Reading an antibody interface with CutA1

The target is CutA1, a divalent ion tolerance protein from Actinomycetes: MGGQPDVCEIAITAPSVQWMDDFVRELIAEKLVAAVHLFEPVRSIYRWNGVVREEVEIRAAFHTRASLAPHVLERLHATHPFQVPGMVVLPIEGGNPDYLAWIYSETQGSD

The starting binder is an antibody Fv: VH: QITLKESGPTLVKPTQTLTLTCTVSGFSLTSLIVHWIRQPPGKALEWLGVIYGLGGKKYNAAFMSRLTITKDNSKNQVVLTMNNMDPVDTATYYCARRNYDLGSFAYWGQGTLVTVSS VL: DIQMTQSPSSLSASVGDRVTITCKASQDIYIALAWYQQKPGKAPKLLIYDATTRETGVPDRFSGSGYGTDFTFTISSLQPEDIATYFCQQRFTWRPTFGQGTKLEIK

Backbone model:
């Protein structure tokens, strides 16, 4: 019966450090996300058009309201340098209540 | 089936305020995202700004001191207001929207020529 | 801002000719480039997106290639109705920028 905030983690990858930095800072400034964890570059191994590819990508994890995830996706599609951008939304089923409340506070006025 | 149409005055005197309305049909009512782009006669397209579905805005820095973009989701309208018009602002003004799948401007209004002269 | 430089600024060709227009970005934009056609008095029309993909309904004589900073737009056999100005546009940044255009005329 509605005991915890409806928040999520959004994971995004991209091939450009500059693109990711710009994307992250823009989303925070507009209060579309509360926080971002940027990772060290990762090896991305996948099949594309029948060929196994290996790329270096930048991964970021964003914390925001579940209601804002569609708006993050709209921004992603506008500029992302790949044809099929990697984005997944992971529901947060629990956590530190103060942190989850803080996510709401930092995204207030965006929805 | 997305369509956009610009409306407003075609002649404005220097120092006056320009107000243009973009009326949009064929998209979701709560996800109205519209860009404003202009083209001075014989010159390149210039991006002016955008208003997003939640009301967030971004403006071209060259115009941001005199440019305001607002919207009314219930009417599917986006309004461009540009203060202190000058003859160099004479241009065709377009409203446009990106295709979600393409990331590029697939939908354009017909454009309206705005002439700024005494 | 990312500067988009087109070449040539104008060109004249005969019906049936192969026409090539180039666009250079001031930094790596991967595939985030589109080509538009604009006829006099009309709004731009999207022809090519993501550097190489034709928009629905665009004749196959129009094509795009390139990745990174150097992009090419080609009309394989020029038709009379192809008289127009052609623009490239980057979508890599929040503030899109356009090439200055290439005016194409028939001899």
């Amino acid at each position: 019966m509605g005991g915890q905030p409806d928040v999520c983690e959004i994971a995004i990858t991209a091939p450009s450090v500059q693109w990711m930095d710009d994307f992250v800072r823009e989303l925070i400034a507009e209060k579309l996300v509360a926080a971002v964890h940027l990772f060290e570059p990762v090896r991305s191994i996948y099949r594309w058009n029948g060929v196994v590819r290996e790329e270096v990508e930048i991964r970021a994890a964003f914390h925001t309201r579940a209601s804002l995830a569609p708006h993050v996706l709209e921004r992603l599609h506008a500029t992302h340098p790949f044809q099929v951008p990697g984005m997944v939304v992971l529901p947060i089923e629990g956590g530190n209540p103060d942190y989850l409340a803080w996510i709401y506070s930092e995204t207030q006025g965006s929805d | 089936q997305i369509t956009l149409k610009e409306s407003g005055p075609t002649l404005v005197k220097p120092t006056q305020t320009l107000t243009l309305t973009c009326t949009v049909s064929g998209f979701s009512l709560t996800s109205l995202i519209v860009h404003w782009i202009r083209q001075p006669p014989g010159k390149a397209l210039e991006w002016l700004g955008v208003i997003y579905g939640l009301g967030g805005k971004k403006y071209n820095a060259a115009f941001m001191s005199r440019l305001t973009i607002t919207k009314d989701n219930s009417k599917n309208q986006v309004v461009l207001t540009m203060n202190n018009m000058d003859p160099v602002d004479t241009a065709t003004y377009y409203c446009a929207r990106r295709n979600y799948d393409l990331g590029s401007f697939a939908y354009w209004g017909q454009g309206t020529l705005v002439t700024v002269s005494s | 801002d990312i500067q988009m430089t087109q070449s040539p600024s104008s060109l004249s060709a005969s019906v049936g000719d192969r026409v090539t227009i180039t666009c250079k970005a001031s930094q790596d934009i991967y595939i985030a480039l589109a080509w538009y056609q604009q006829k006099p008095g009309k709004a731009p029309k999207l022809l090519i997106y993501d550097a190489t993909t034709r928009e629905t309904g665009v004749p196959d004589r129009f094509s795009g290639s390139g990745y990174g900073t150097d992009f090419t737009f080609t009309i394989s056999s020029l038709q009379p109705e192809d008289i127009a100005t052609y623009f490239c546009q980057q979508r890599f940044t929040w503030r899109p920028t356009f090439g200055q255009g290439t005016k194409l005329e028939i001899k």

Binder residues are marked HC for heavy chain or LC for light chain, and unmarked residues belong to the target. Numbering is sequential along each chain. Every structure and binding outcome here is computed, and none is measured.

The site combines helices and loops. At the start, HC Y52, HC R98 and HC Y100 lie against the helical stretch from L73 to A78, while HC K58 pairs with E26. LC Y30, LC I31 and LC F92 cover the loops around P15 and P81. Each mutant is built from the running best, initially this design, and compared with it.

Is LC W94P a gain-of-affinity substitution?

Prediction: No, it reduces affinity. LC W94 rests against F23, E26 and R75, and with proline there the binder cannot be placed reliably. The cause could be the lost ring or proline's constraint on the loop backbone.

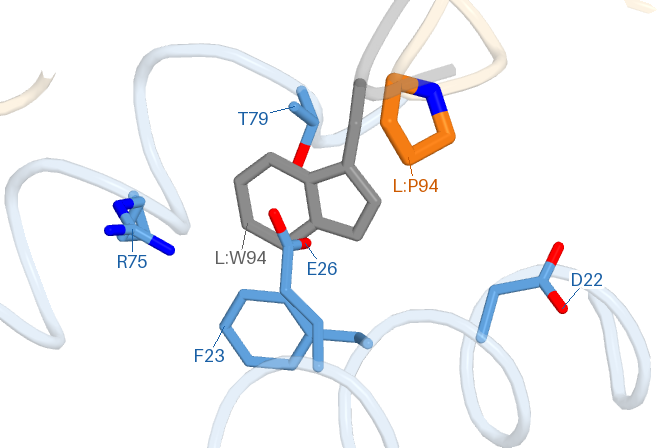
LC W94P near F23, E26 and R75, with the old side chain gray, the new one orange and target residues blue. These views use one predicted model apiece and draw its polar contacts as dashes; the discussion ignores those that don't recur across predictions.

What do HC S31V, HC G103P and LC D50L together do to binding?

Prediction: They impair it severely. The original residues only graze the target, at E74, H77, A78 and Q83, so lost contacts hardly explain why no dependable complex emerges. Proline may distort the third HC loop, but its effect is not isolated.

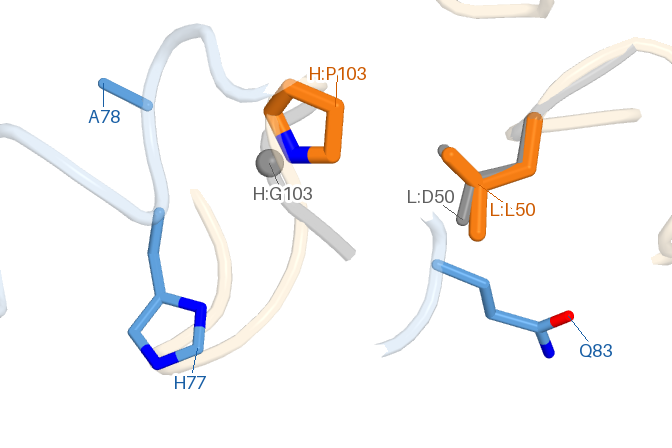
LC D50L and HC G103P near H77, A78 and Q83, overlaid on the earlier pose.

Say we engineer HC S31E, LC R91K and LC W94P into the binder. Gain, loss, or no real change?

Prediction: A large loss. The binding arrangement becomes uncertain. This is a bigger setback than LC W94P alone, perhaps because lysine cannot reproduce the hydrogen bond from LC R91 to the H80 backbone, or because the new glutamate repels E74.

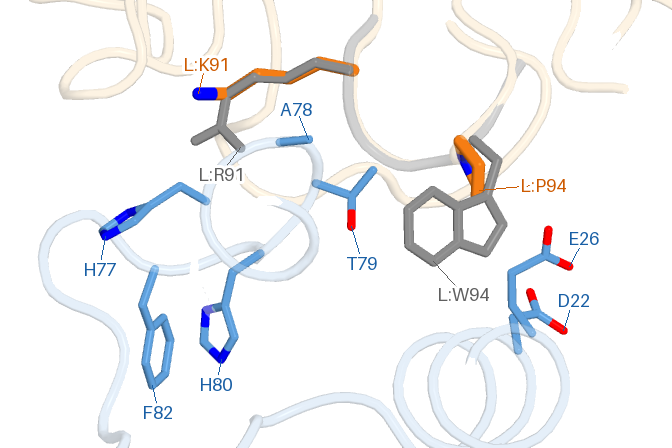
LC W94P and LC R91K near E26 and H80, overlaid on the earlier pose.

Would the HC G56N mutant be a stronger or a weaker candidate for binding?

Prediction: Stronger, it seems. Glycine makes no consistent contact, whereas asparagine hydrogen-bonds to E30, its backbone included, and to Q108. An amide can both donate and accept hydrogen bonds, which probably suits this polar patch. The mutant becomes the running best.

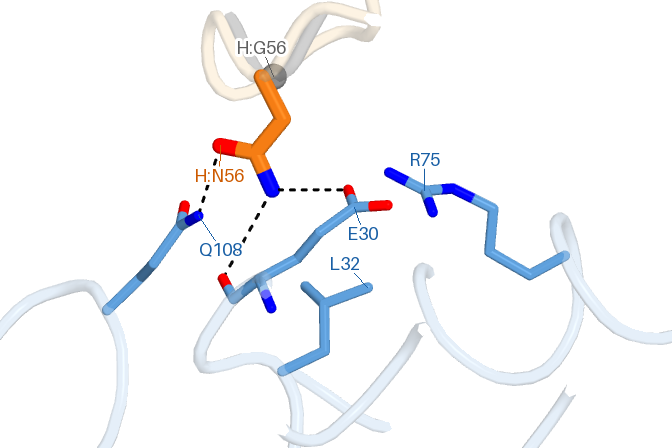
HC G56N with E30, L32, R75 and Q108.

What is the best estimate for HC Y52N: does it strengthen, weaken or preserve binding?

Prediction: It weakens binding greatly. Tyrosine lies against R75, while asparagine instead hydrogen-bonds to E30. Elsewhere, HC N56 loses a hydrogen bond to E30, as does LC R91 to the H77 backbone. New packing of HC L54 against L68 and LC W94 against R75, plus a salt bridge from HC K58 to E26, does not compensate. An aromatic face seems valuable beside the target's arginine.

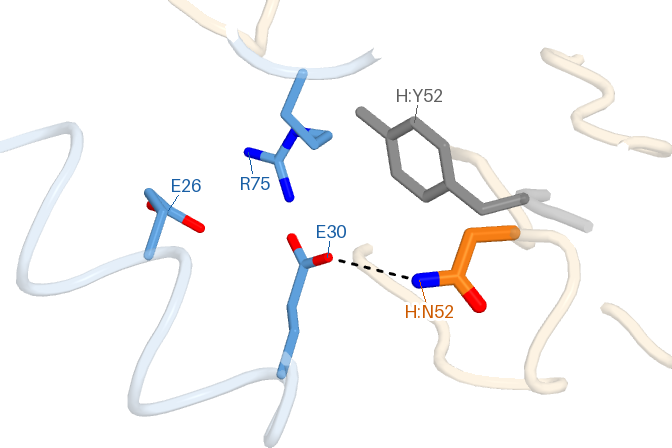
HC Y52N with E26, E30 and R75.

Does HC R98N raise affinity?

Prediction: No, it reduces affinity sharply. HC R98 presses against A78, and the mutant has no well-defined position on the target. Asparagine is probably too short to span the same distance, and it also removes a positive charge.

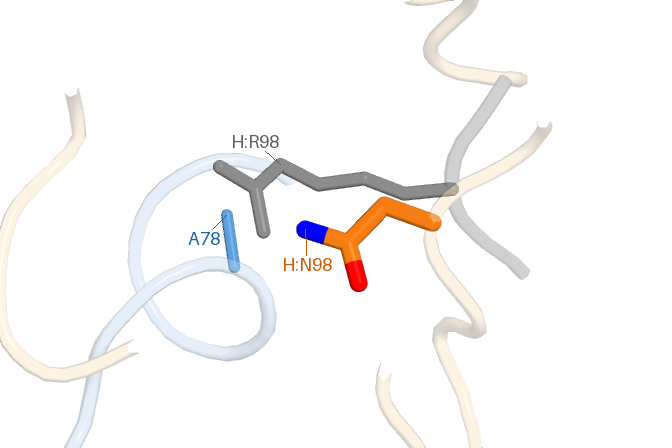
HC R98N beside A78.

How do HC K58Y, HC R98V and HC G103R affect binding?

Prediction: They impair it badly. In the running best, HC K58 lies against E26 and forms a salt bridge with E30, HC R98 meets A78, and HC G103 skims H77 and A78. The mutant yields no trustworthy complex. Lost charge pairing, shorter reach and crowding at the former glycine are all possible causes.

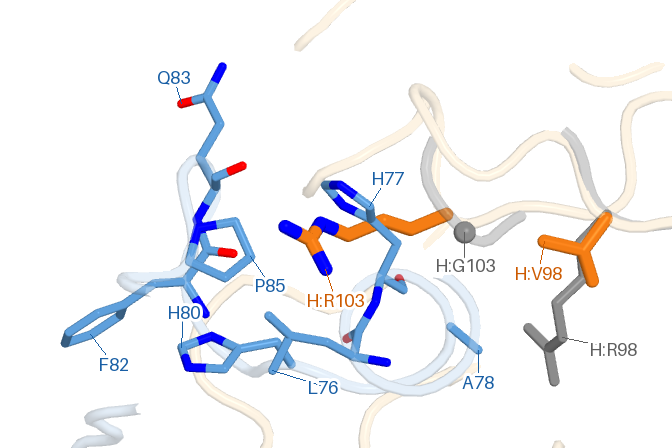
HC G103R and HC R98V near H77, A78 and H80, overlaid on the earlier pose.

Suppose we introduce LC T53S. Gain, loss, or no real change in binding?

Prediction: Gain. Serine keeps the hydroxyl and drops a methyl group. Both residues merely brush Q83, so the contacts do not explain the improvement. The mutation joins HC G56N in the running best.

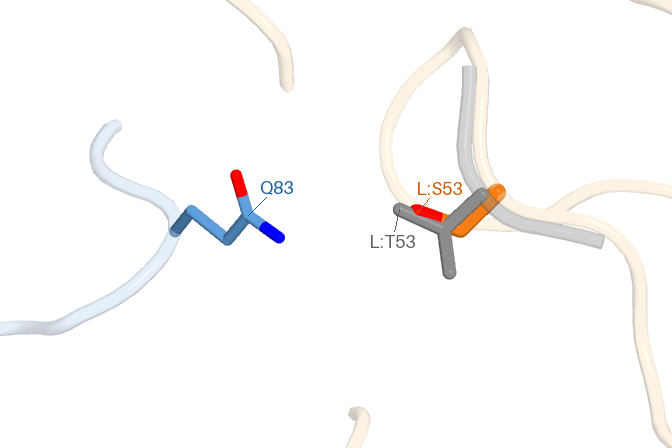
LC T53S beside Q83.

Would a mutant with HC Y100V, LC I31L and LC W94S be a stronger or a weaker candidate?

Prediction: Stronger, it seems. LC L31 keeps isoleucine's contacts with F82 and Q83 and also reaches P81, suggesting a better fit to this loop. HC V100 gives up tyrosine's packing against E74 and its hydrogen bond to the P70 backbone. LC S94 only grazes E26 and T79, where tryptophan leans on E26, and HC L54 gains contact with S110. No single mutation can take the credit here, and all three are carried forward.

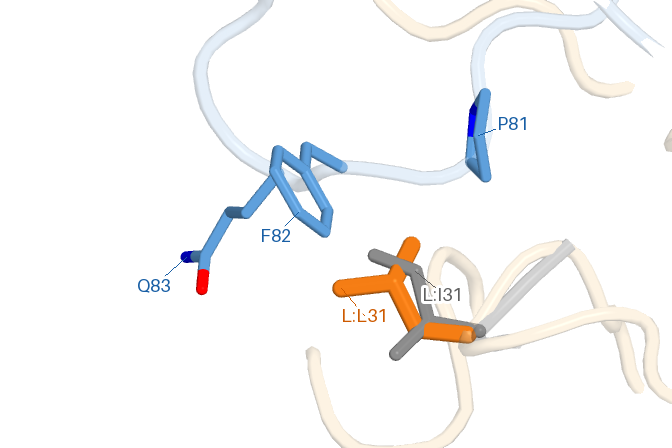
LC I31L with P81, F82 and Q83.

Are LC R91T and LC S94G likely to strengthen, weaken or preserve binding?

Prediction: They weaken it greatly, by this estimate. LC R91 hydrogen-bonds to the backbone of H77, A78 and H80, which threonine is probably too short to reach. Glycine may also loosen the binder's loop, and the mutant cannot be positioned with confidence.

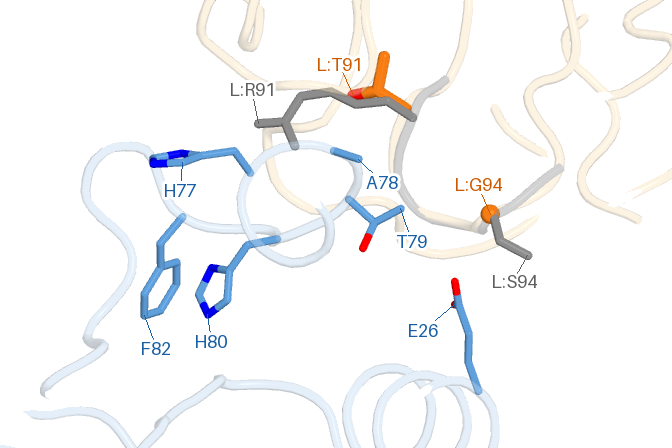
LC R91T and LC S94G near E26, H77, A78 and H80, overlaid on the earlier pose.

Do HC I33H, HC N56S and LC S94T add up to a gain in affinity?

Prediction: No, they reduce affinity. Histidine keeps isoleucine's packing against E74 and adds a hydrogen bond, while LC T94 stays as peripheral as serine. HC S56 still bonds to E30 but loses asparagine's links to the E30 backbone and Q108, and LC Q27 loses its hydrogen bond to Q18. These losses may outweigh the added bond.

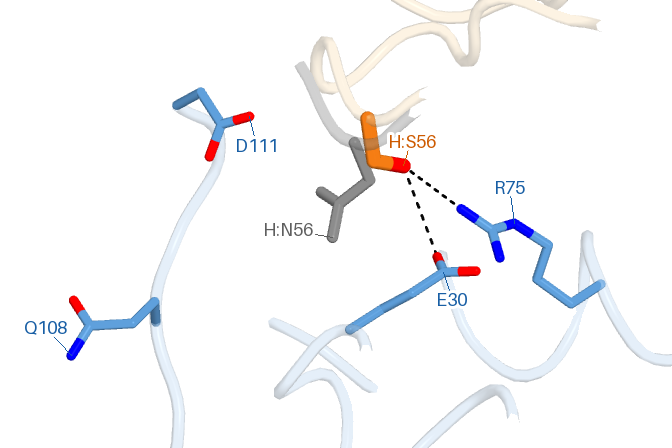
HC N56S with E30, R75 and Q108.

What does HC V100Y do to binding?

Prediction: It impairs binding. The restored tyrosine sits against E74, whereas valine only skims E74 and H77. More contact is therefore not always better. The contacts leave the preference unexplained, but this single change supports keeping valine.

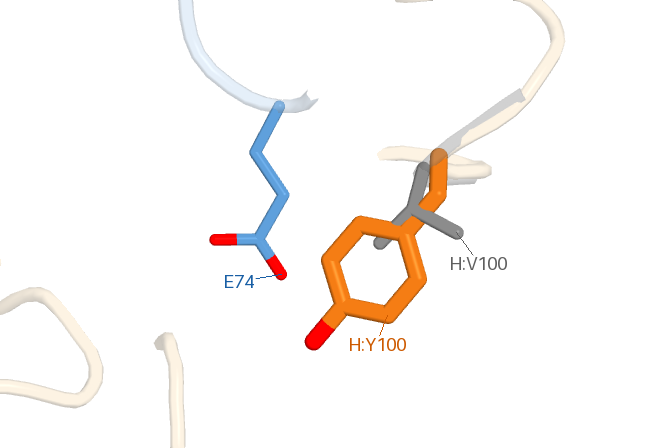
HC V100Y beside E74.

Say we build in HC I33S and HC L102F. Gain, loss, or no real change?

Prediction: Gain. Isoleucine holds a nonpolar side chain against charged E74, while serine hydrogen-bonds to it through both side chain and backbone. HC F102, like the leucine before it, hardly meets H77. The polar pairing is a plausible explanation, though neither mutation is tested alone. Both enter the running best.

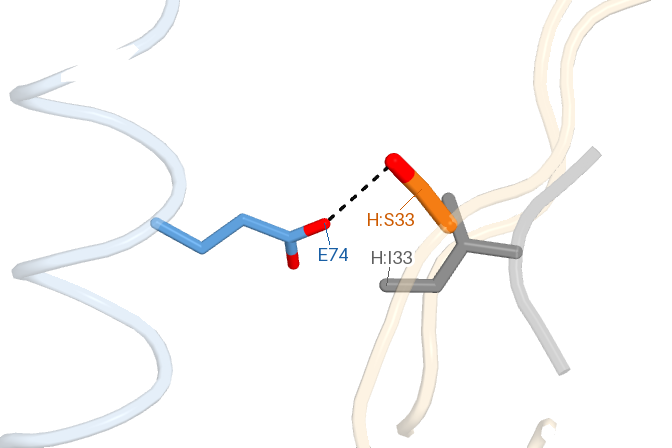
HC I33S beside E74.

Would HC Y52V with LC R91K make a stronger or a weaker candidate?

Prediction: Much weaker, it seems. Valine removes the ring that lies against R75, and lysine replaces the arginine bonded to the H77 and H80 backbone. No reliable complex results. Lysine keeps the charge but lacks arginine's broad hydrogen-bonding group, so either change could contribute.

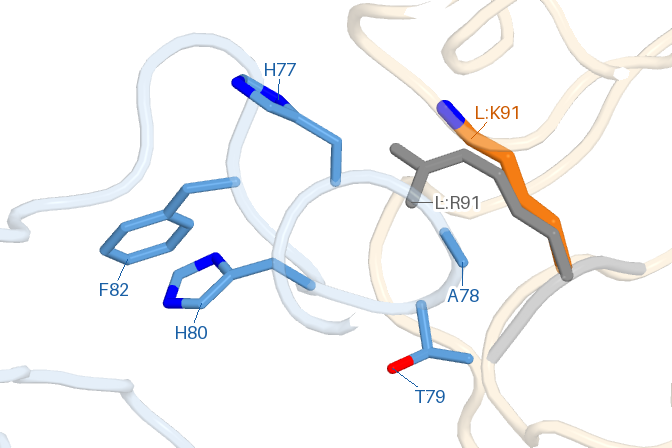
LC R91K near H77, A78 and H80, overlaid on the earlier pose.

Should we expect HC S33K to strengthen, weaken or preserve binding?

Prediction: It weakens binding greatly. Serine's hydrogen bonds to E74 give way to an uncertain binding arrangement. Although lysine's charge complements glutamate, its long side chain may not fit where the binder's backbone comes so close.

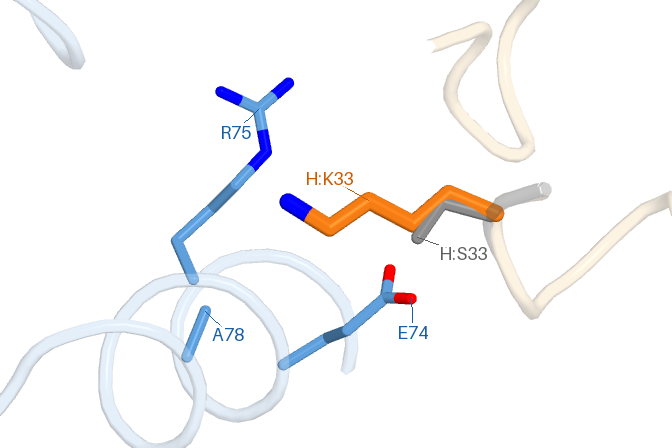
HC S33K near E74, R75 and A78, overlaid on the earlier pose.

Is HC V100W with LC R91N a gain-of-affinity combination?

Prediction: No, affinity falls steeply. HC V100 only brushes H77, while LC R91 bonds to the H77 and H80 backbone, and the mutant finds no convincing placement. Tryptophan may be too bulky, asparagine too short, or both.

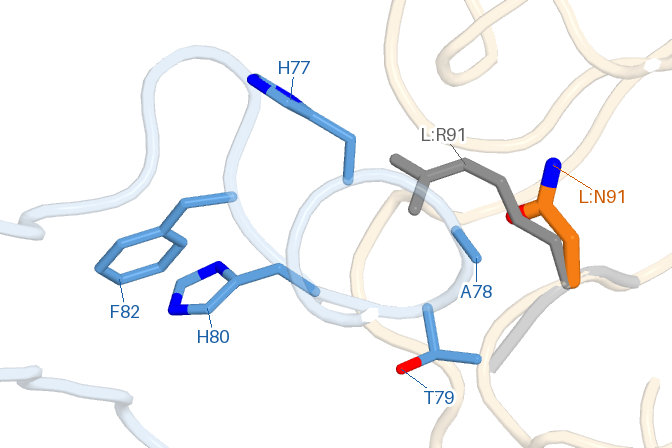
LC R91N near H77, H80 and F82, overlaid on the earlier pose.

What effect does HC S31Q have on binding?

Prediction: It leaves binding about unchanged. Serine and glutamine both make only glancing contact with H71 and E74, so the longer side chain appears to add little. The running best keeps serine.

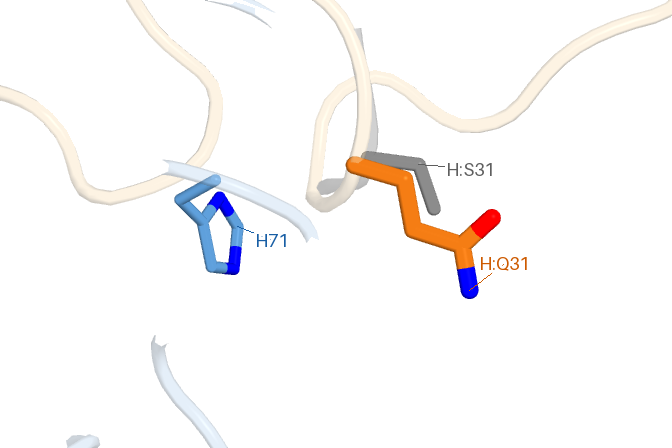
HC S31Q beside H71.

The overall best design carries HC I33S, HC G56N, HC Y100V, HC L102F, LC I31L, LC T53S and LC W94S. It is predicted to bind far better than the start, and its interface is modelled with confidence.

Its sequence is: VH: QITLKESGPTLVKPTQTLTLTCTVSGFSLTSLSVHWIRQPPGKALEWLGVIYGLGNKKYNAAFMSRLTITKDNSKNQVVLTMNNMDPVDTATYYCARRNVDFGSFAYWGQGTLVTVSS VL: DIQMTQSPSSLSASVGDRVTITCKASQDIYLALAWYQQKPGKAPKLLIYDATSRETGVPDRFSGSGYGTDFTFTISSLQPEDIATYFCQQRFTSRPTFGQGTKLEIK

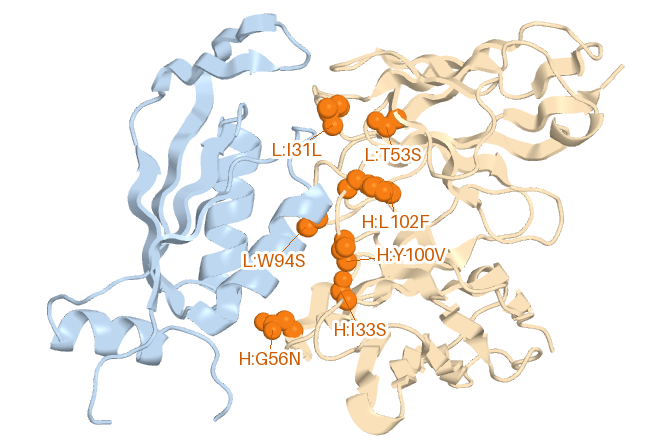
The whole final complex, with the target pale blue, the binder pale orange and side chains that differ from the start as orange spheres.

Against this target, the predictions favor a binder that holds the stretch from E74 to H80 with a small polar serine at HC 33 facing E74, tyrosine at HC 52 against R75, and long arginines at HC 98 and LC 91 reaching the target backbone. Beside these, they favor asparagine at HC 56, linking E30 and Q108, and valine over tyrosine at HC 100. Serine is preferred to threonine at LC 53, for no evident structural reason.

The best model also pairs positive HC K58 with E26 and E30, and covers the loops around P81 with the aromatic or nonpolar side chains of LC Y30, LC L31 and LC F92, though none of these is tested in isolation. LC 94 can do without a large ring, and HC 31 accepts serine or glutamine.

The predictions disfavor asparagine at HC 52 or HC 98, lysine at HC 33 and proline at LC 94. Every mutant that replaces LC R91 or HC G103 also fares far worse, always alongside other mutations, so the cautious choice is to keep both.